# Changing a minibinder against a DUF1980 protein, residue by residue

The starting design is a 70-residue minibinder that rests two helices and their connecting loop against a DUF1980 domain-containing protein from Microbacteriaceae.

Target sequence: MLPPRTLTQSTVTQRALNSSTVASDAAPDQELLGTSDFSTLGVKDWSQLLAQTTDPTFFTSKSVDITGFVSADPDDPDDVFYVTRFVVTCCAVDAQPVGVPVYQPGWKSTLQTDEWVRVSGPFASNPSAKSRQPLAVMPQGVQQVDQPADPYVY

Starting design: PPLSPEEARRLIRLIKREGRRYLRLYREEIRRVGGPNTPEGAATLEEMFAMNRYAKSLIDEVRARAAASQ

The two are predicted to dock like this:
């Protein structure tokens, strides 16, 4: 039995992925739109940027290289999944899930929810007609990886 | 004493800045002891969330004082 602190997709369903509260709390100390080094950004950083702007020209010049666990997009679970992490911020009583959408039709044939992956590729307009996410990563690499020793992002 | 909205925002900003400093220290300790799923890491994680609850209660009190002062 996993320790009670191991968080999964079922907790993502309960805590509303990419809530505006998490994005608001992360934004005051750092203006990610002003950074010049996007190559080191993780799921937290990219989810925050997606919350701040939906300008496709900003995103389509950028590629991600992110690690997190797979959670299904509830609006298009067959073709879109999220690379998800739980974020601990001051002064939230619970860790909050954030995620970056990935467009990979039929992803369930090769991946499972709660599986840890490293995903790389550029952003583009999300081809999914069902997903609420206007942008998604068009994956060039999806690699199964072990869960990190510390799965939280701070 | 009465709190203006500007004073409340300043106090909340200070509470959050100090809380983030402590979060970095907790993260470093969790890593040092082998992660949040070790006994030592789990105890440190509990302390971290206790600090977050306390910081939230301080922020809530500042907001209540500012609201009562308007």
């Amino acid at each position: 039995m996993l320790p009670p602190r191991t968080l999964t997709q079922s907790t993502v369903t309960q805590r509303a992925l990419n809530s505006s509260t998490v994005a608001s709390d992360a934004a005051p100390d750092q203006e990610l739109l002003g950074t010049s080094d996007f190559s080191t950004l993780g799921v937290k950083d990219w989810s925050q940027l997606l919350a701040q702007t939906t300008d496709p020209t900003f995103f389509t010049s950028k590629s991600v290289d992110i690690t997190g666990f797979v959670s299904a997009d509830p609006d298009d679970p067959d073709d879109v999944f999220y690379v998800t992490r739980f974020v601990v911020t001051c002064c939230a009583v619970d860790a909050q899930p954030v995620g970056v959408p990935v467009y990979q039709p039929g992803w369930k044939s090769t991946l499972q929810t709660d599986e840890w992956v490293r995903v790389s590729g550029p952003f583009a307009s999300n081809p999914s007609a069902k997903s609420r996410q206007p942008l998604a990563v068009m994956p060039q690499g999806v690699q199964q990886v072990d869960q990190p020793a510390d799965p939280y992002v701070y | 004493p009465p709190l203006s909205p500007e004073e409340a925002r300043r106090l909340i900003r200070l509470i959050k800045r100090e809380g983030r400093r402590y979060l970095r220290l907790y993260r470093e300790e969790i890593r040092r002891v082998g992660g949040p799923n070790t006994p030592e890491g789990a105890a440190t994680l509990e302390e971290m969330f206790a600090m977050n609850r306390y910081a939230k209660s301080l922020i809530d009190e500042v907001r209540a004082r500012a609201a009562a002062s308007q």

The binder meets two main stretches of target loop. Along the first, from V88 to D94, sit the binder's L23 from helix 1 and M48, F49, N52, R53, A55, K56 and I59 from helix 2. The second is the target's C-terminal tail, where binder P36 lies against D150 and P151, L45 against Y152, and R27 and M48 against Y154. Binder K16 also forms a salt bridge with target D25.

Every structure and every effect on binding described here is computed rather than measured. Each mutant carries one change and is compared with the incumbent, the best design up to that point.

1. N52→A, in helix 2, is predicted to be very harmful. The asparagine hydrogen-bonds to the backbone of target T89 and A92 and rests against C91, whereas the mutant has no reliable placement on the target. Alanine's methyl group cannot make those bonds, which suggests that the amide helps anchor the binder.

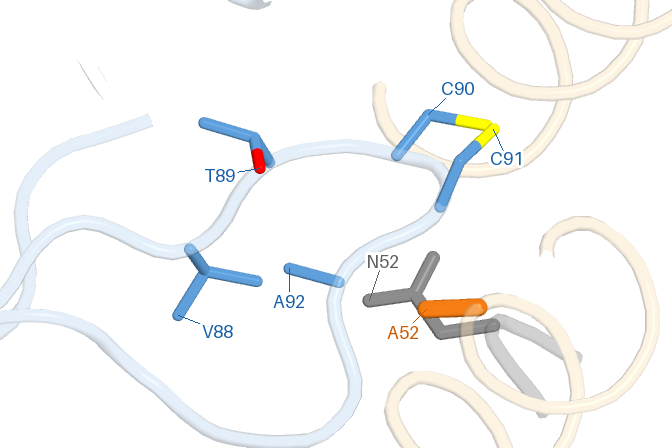
The N52→A site beside target V88, T89, C90, C91 and A92, with the old side chain in gray, the new one in orange and target residues in blue. Dashes in these pictures mark polar contacts in a single prediction; a bond that most other predictions lack is treated as absent in the text.

2. For E46→M, also in helix 2, the prediction is severe harm. The glutamate has no lasting contact with the target, yet with methionine the binder's position becomes uncertain. The contacts do not explain this.

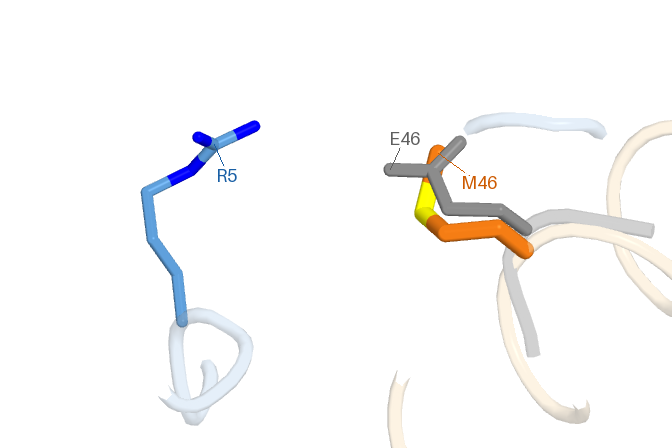
E46→M, shown with target R5.

3. M48→W is predicted to be harmful. This helix 2 methionine lies against target V88 and Y154, while tryptophan keeps V88 and trades Y154 for C90. The binder shifts, and its K16 gains contact with target C90 and a salt bridge to D94. However, binder L45 leaves Y152, F49 leaves V88, and N52 loses its hydrogen bond to T89. The rigid indole may be too bulky for a space that suits a flexible chain.

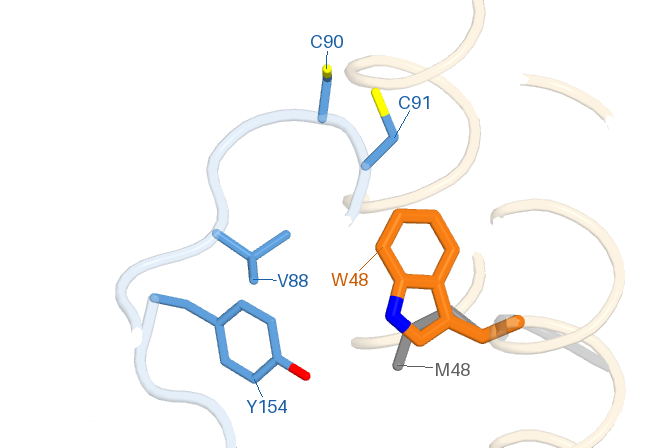
M48→W with target V88, C90, C91 and Y154, the old binder laid onto the new pose.

4. E46→R is expected to do harm. Where glutamate has no steady partner, arginine only grazes target M1. Since methionine also fares poorly here, the negative charge may matter, or glutamate may support the binder's own structure. The contacts cannot settle it.

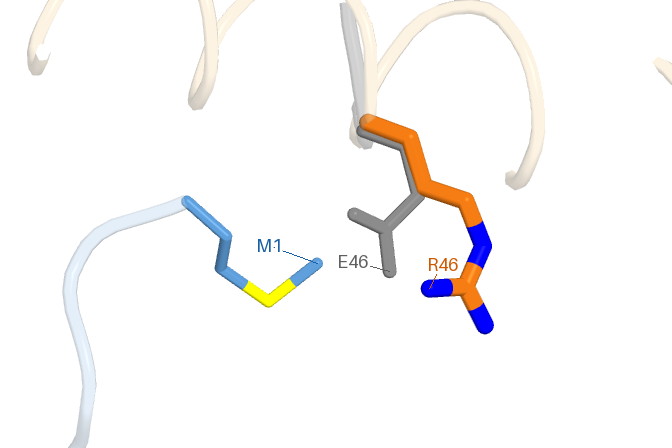
E46→R near target M1, with the old binder overlaid on the new pose.

5. P36→A, in the binder's connecting loop, is predicted to be helpful. Proline sits against target D150 and P151, while alanine makes a backbone-to-backbone hydrogen bond with A149. Binder I30 now reaches target D150, and F49 adds A95 and Y152. Removing proline's ring frees a backbone NH and loosens the loop, which plausibly lets it settle against the tail. This mutant becomes the incumbent, and A36 is carried forward.

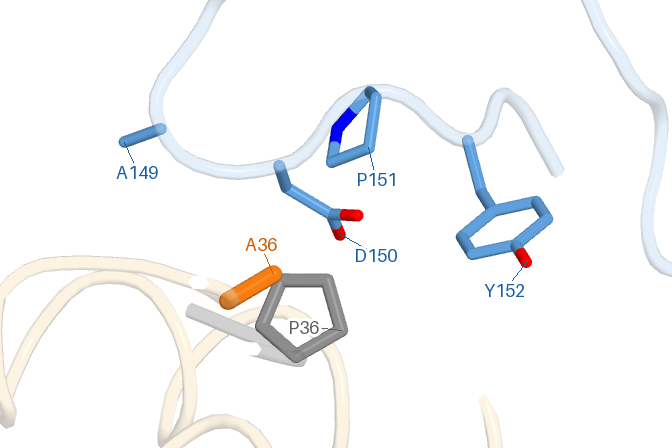
P36→A alongside target A149, D150, P151 and Y152.

6. M48→D is predicted to be strongly harmful. Methionine's contacts with target V88 and Y154 give way to a complex with no dependable arrangement. A short, charged side chain is probably a poor match for these largely nonpolar neighbours.

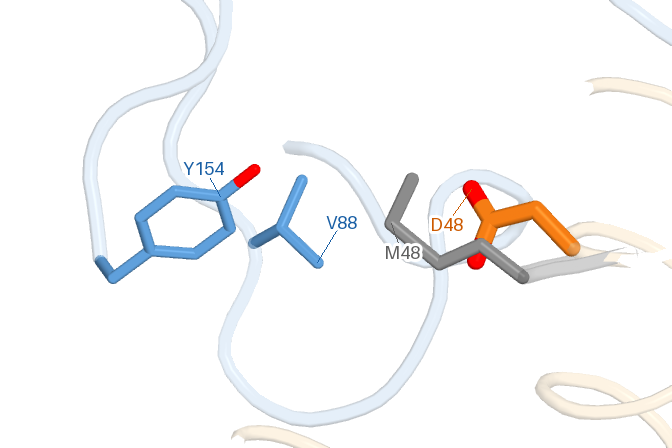
M48→D beside target V88 and Y154.

7. The loop change G35→Y comes out as harmful in the prediction. Glycine only brushes target A149, and tyrosine makes fuller contact with it, but binder F49 loses target A95. The loop may need glycine's backbone freedom more than it needs the extra contact.

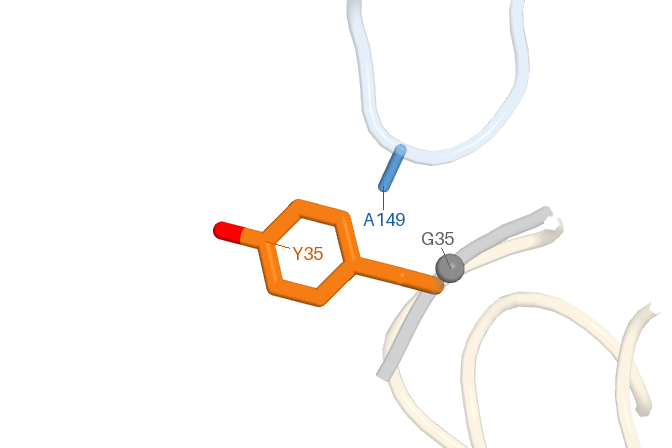
G35→Y next to target A149.

8. A large harmful effect is predicted for K56→L in helix 2. Lysine lies against target V93, whereas leucine only skims V93 and C91. Binder A36 picks up target D150, but F49 loses Y152 and N52 loses C91. Leucine is more hydrophobic, yet its shorter, branched shape seems less able to cover the valine than lysine's long carbon chain.

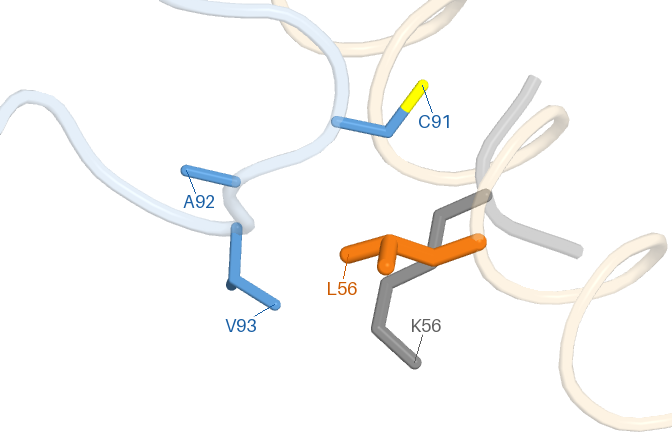
K56→L with target C91, A92 and V93.

9. L23→Y, in helix 1, is predicted to be very harmful. Tyrosine keeps leucine's contacts with target V88, T89 and C90, reaches Y154 and hydrogen-bonds to the V88 backbone. Binder R20 gains target C90, and I30 moves from D150 to Y154. Meanwhile M48 loses Y154, and A36 swaps its backbone bond with A149 for one to D150. The ring's local gains appear to come at the cost of the fit along the tail.

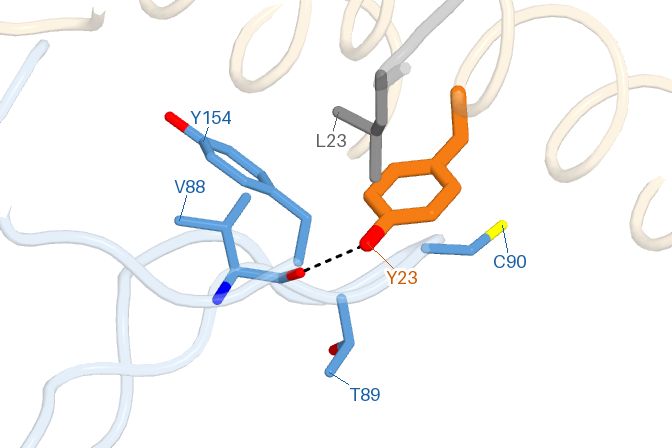
L23→Y among target V88, T89, C90 and Y154.

10. With R27→N in helix 1, the predicted harm is large. Both residues touch target Y154, but the binder shifts on the target. Arginine's length and positive charge may suit the acidic end of the target chain better than a short, neutral amide does.

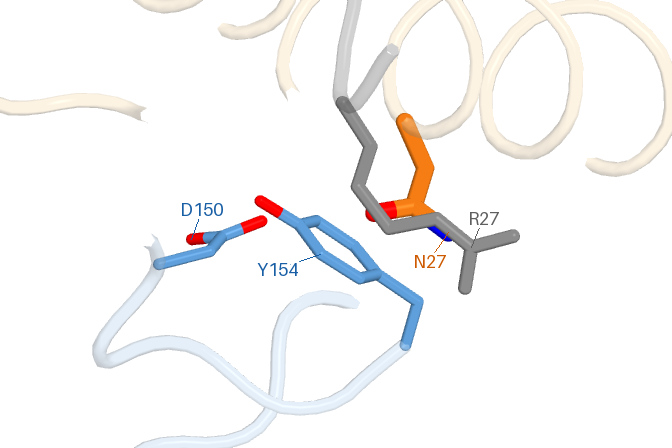
R27→N near target D150 and Y154.

11. L23→W is predicted to be highly harmful. Tryptophan retains leucine's partners T89 and C90 but exchanges V88 for Y154. Binder R20 gains target C90 and L45 gains V88, while F49 loses Y152. As with tyrosine, I30 moves from D150 to Y154 and A36 loses its bond to A149. The shared pattern suggests that a large ring here disturbs the binder's hold on the tail.

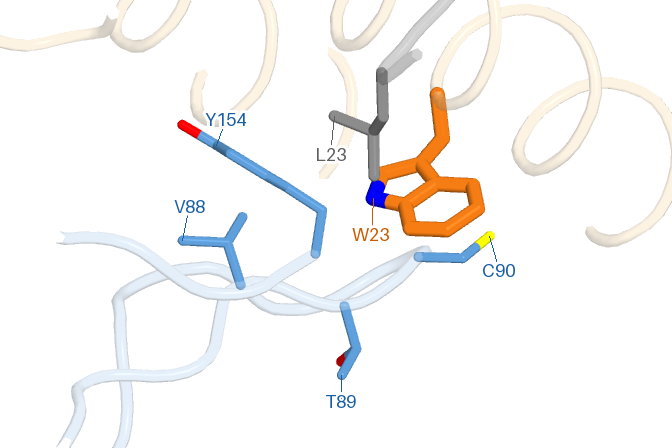
L23→W among target V88, T89, C90 and Y154.

12. R27→Y is expected to be severely harmful. Tyrosine, like arginine, rests on target Y154. Binder A36 gains contact with target D150, and N37 and N52 gain hydrogen bonds to the backbones of A149 and C91 respectively. However, I30 loses D150 and R53 loses V93. Both replacements for R27 touch Y154 and both remove the positive charge, so that contact alone seems insufficient.

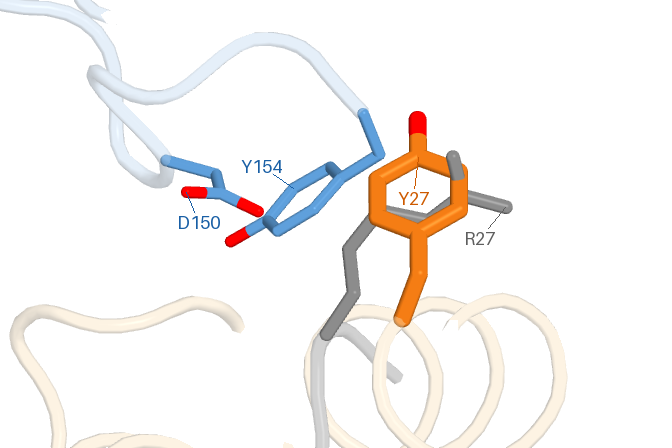
R27→Y beside target D150 and Y154.

13. R20→E, in helix 1, is predicted to be harmless, with no clear benefit either. Arginine and glutamate each make only glancing contact with target C90, which may be why reversing the charge matters so little. The incumbent keeps R20.

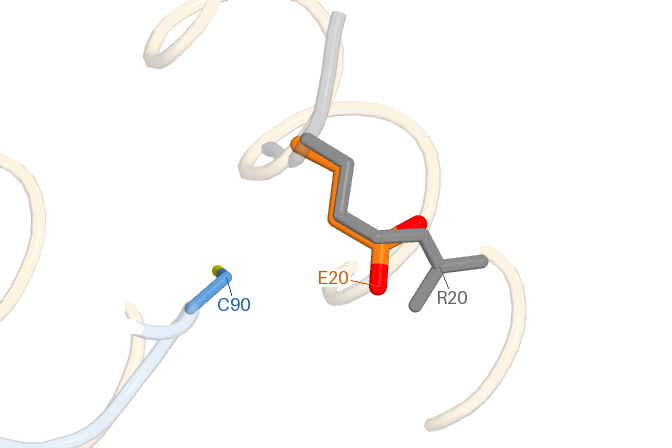
R20→E near target C90.

14. The prediction for N52→E is major harm. Asparagine's bonds to the target backbone at T89 and A92 give way to a binder with no trustworthy placement. Glutamate is longer and charged, and it ordinarily cannot donate a hydrogen bond. Together with the alanine mutant, this points to a specific need for asparagine's short amide.

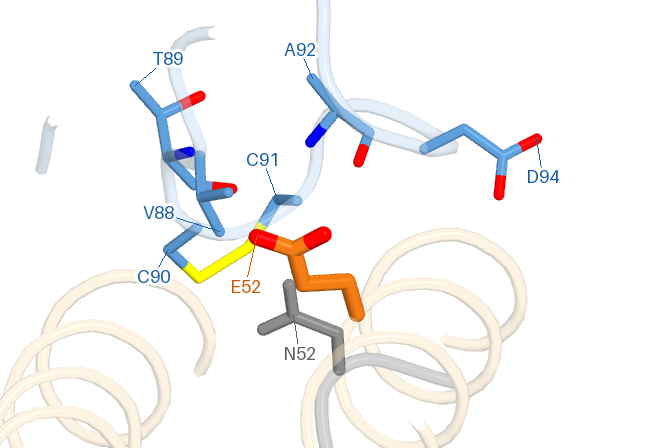
N52→E with target V88, T89, C90, C91, A92 and D94.

15. L45→V, in helix 2, is predicted to be helpful. Valine keeps leucine's contact with target Y152, and binder A36 gains contact with P151. The smaller nonpolar side chain may let the tail lie closer to the binder's loop. This mutant becomes the incumbent, carrying both A36 and V45.

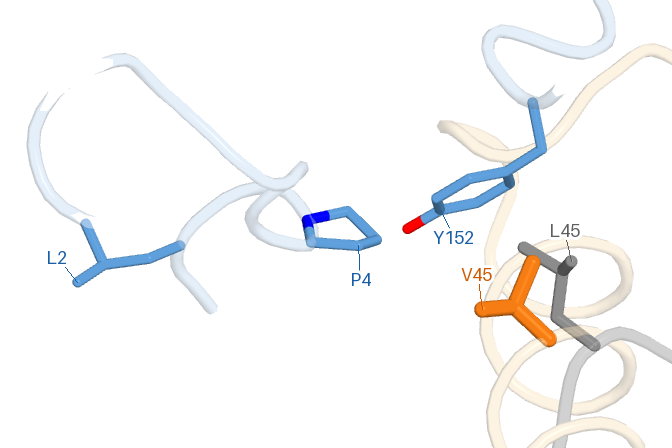
L45→V with target L2, P4 and Y152.

16. M48→Y is predicted to do great harm. Methionine fits against target V88 and Y154, but with tyrosine no convincing arrangement of the complex emerges. Tryptophan, aspartate and tyrosine all fall short here, suggesting that the site prefers a slim, flexible, nonpolar side chain.

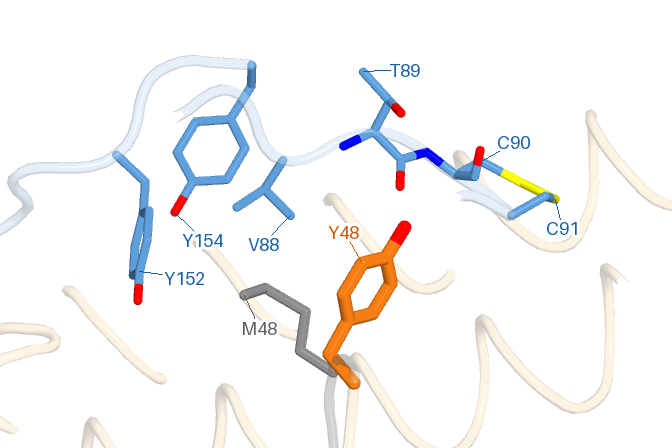
M48→Y surrounded by target V88, T89, C90, C91, Y152 and Y154.

The best design overall is mutant 15, which combines P36→A and L45→V. It is predicted to be far better than the starting design, and its interface is modelled with confidence.

Final design: PPLSPEEARRLIRLIKREGRRYLRLYREEIRRVGGANTPEGAATVEEMFAMNRYAKSLIDEVRARAAASQ

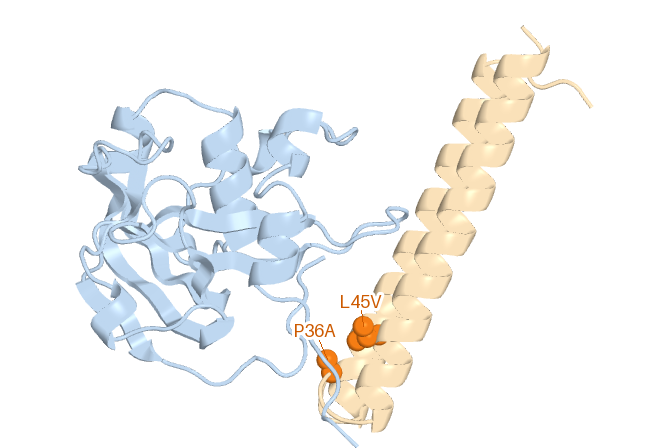
The whole final complex, with the target in pale blue, the binder in pale orange and the side chains that differ from the start as orange spheres.

Against this target, the predictions favor a binder that holds the loop around C91 and the C-terminal tail together. At the loop, they favor asparagine at binder position 52, bonding to the backbone of T89 and A92. Around it belong leucine at 23, methionine at 48 to span target V88 and Y154, and lysine's long chain at 56 against V93. Binder F49, R53, A55 and I59 complete this surface, though no mutant tests them.

At the tail, the predictions favor arginine at binder position 27 against target Y154 and a compact valine at 45 against Y152, with I30 resting on D150. In the connecting loop, they favor glycine at 35 and alanine at 36, whose backbone pairs with target A149.

They argue against aromatic rings at binder positions 23, 27, 35 and 48, against acidic residues at 48 and 52, and against replacing E46, despite its lack of a steady partner. Position 20 appears to tolerate either charge. Both changes predicted to help make a side chain smaller, while added bulk often wins a nearby contact and disturbs the fit elsewhere.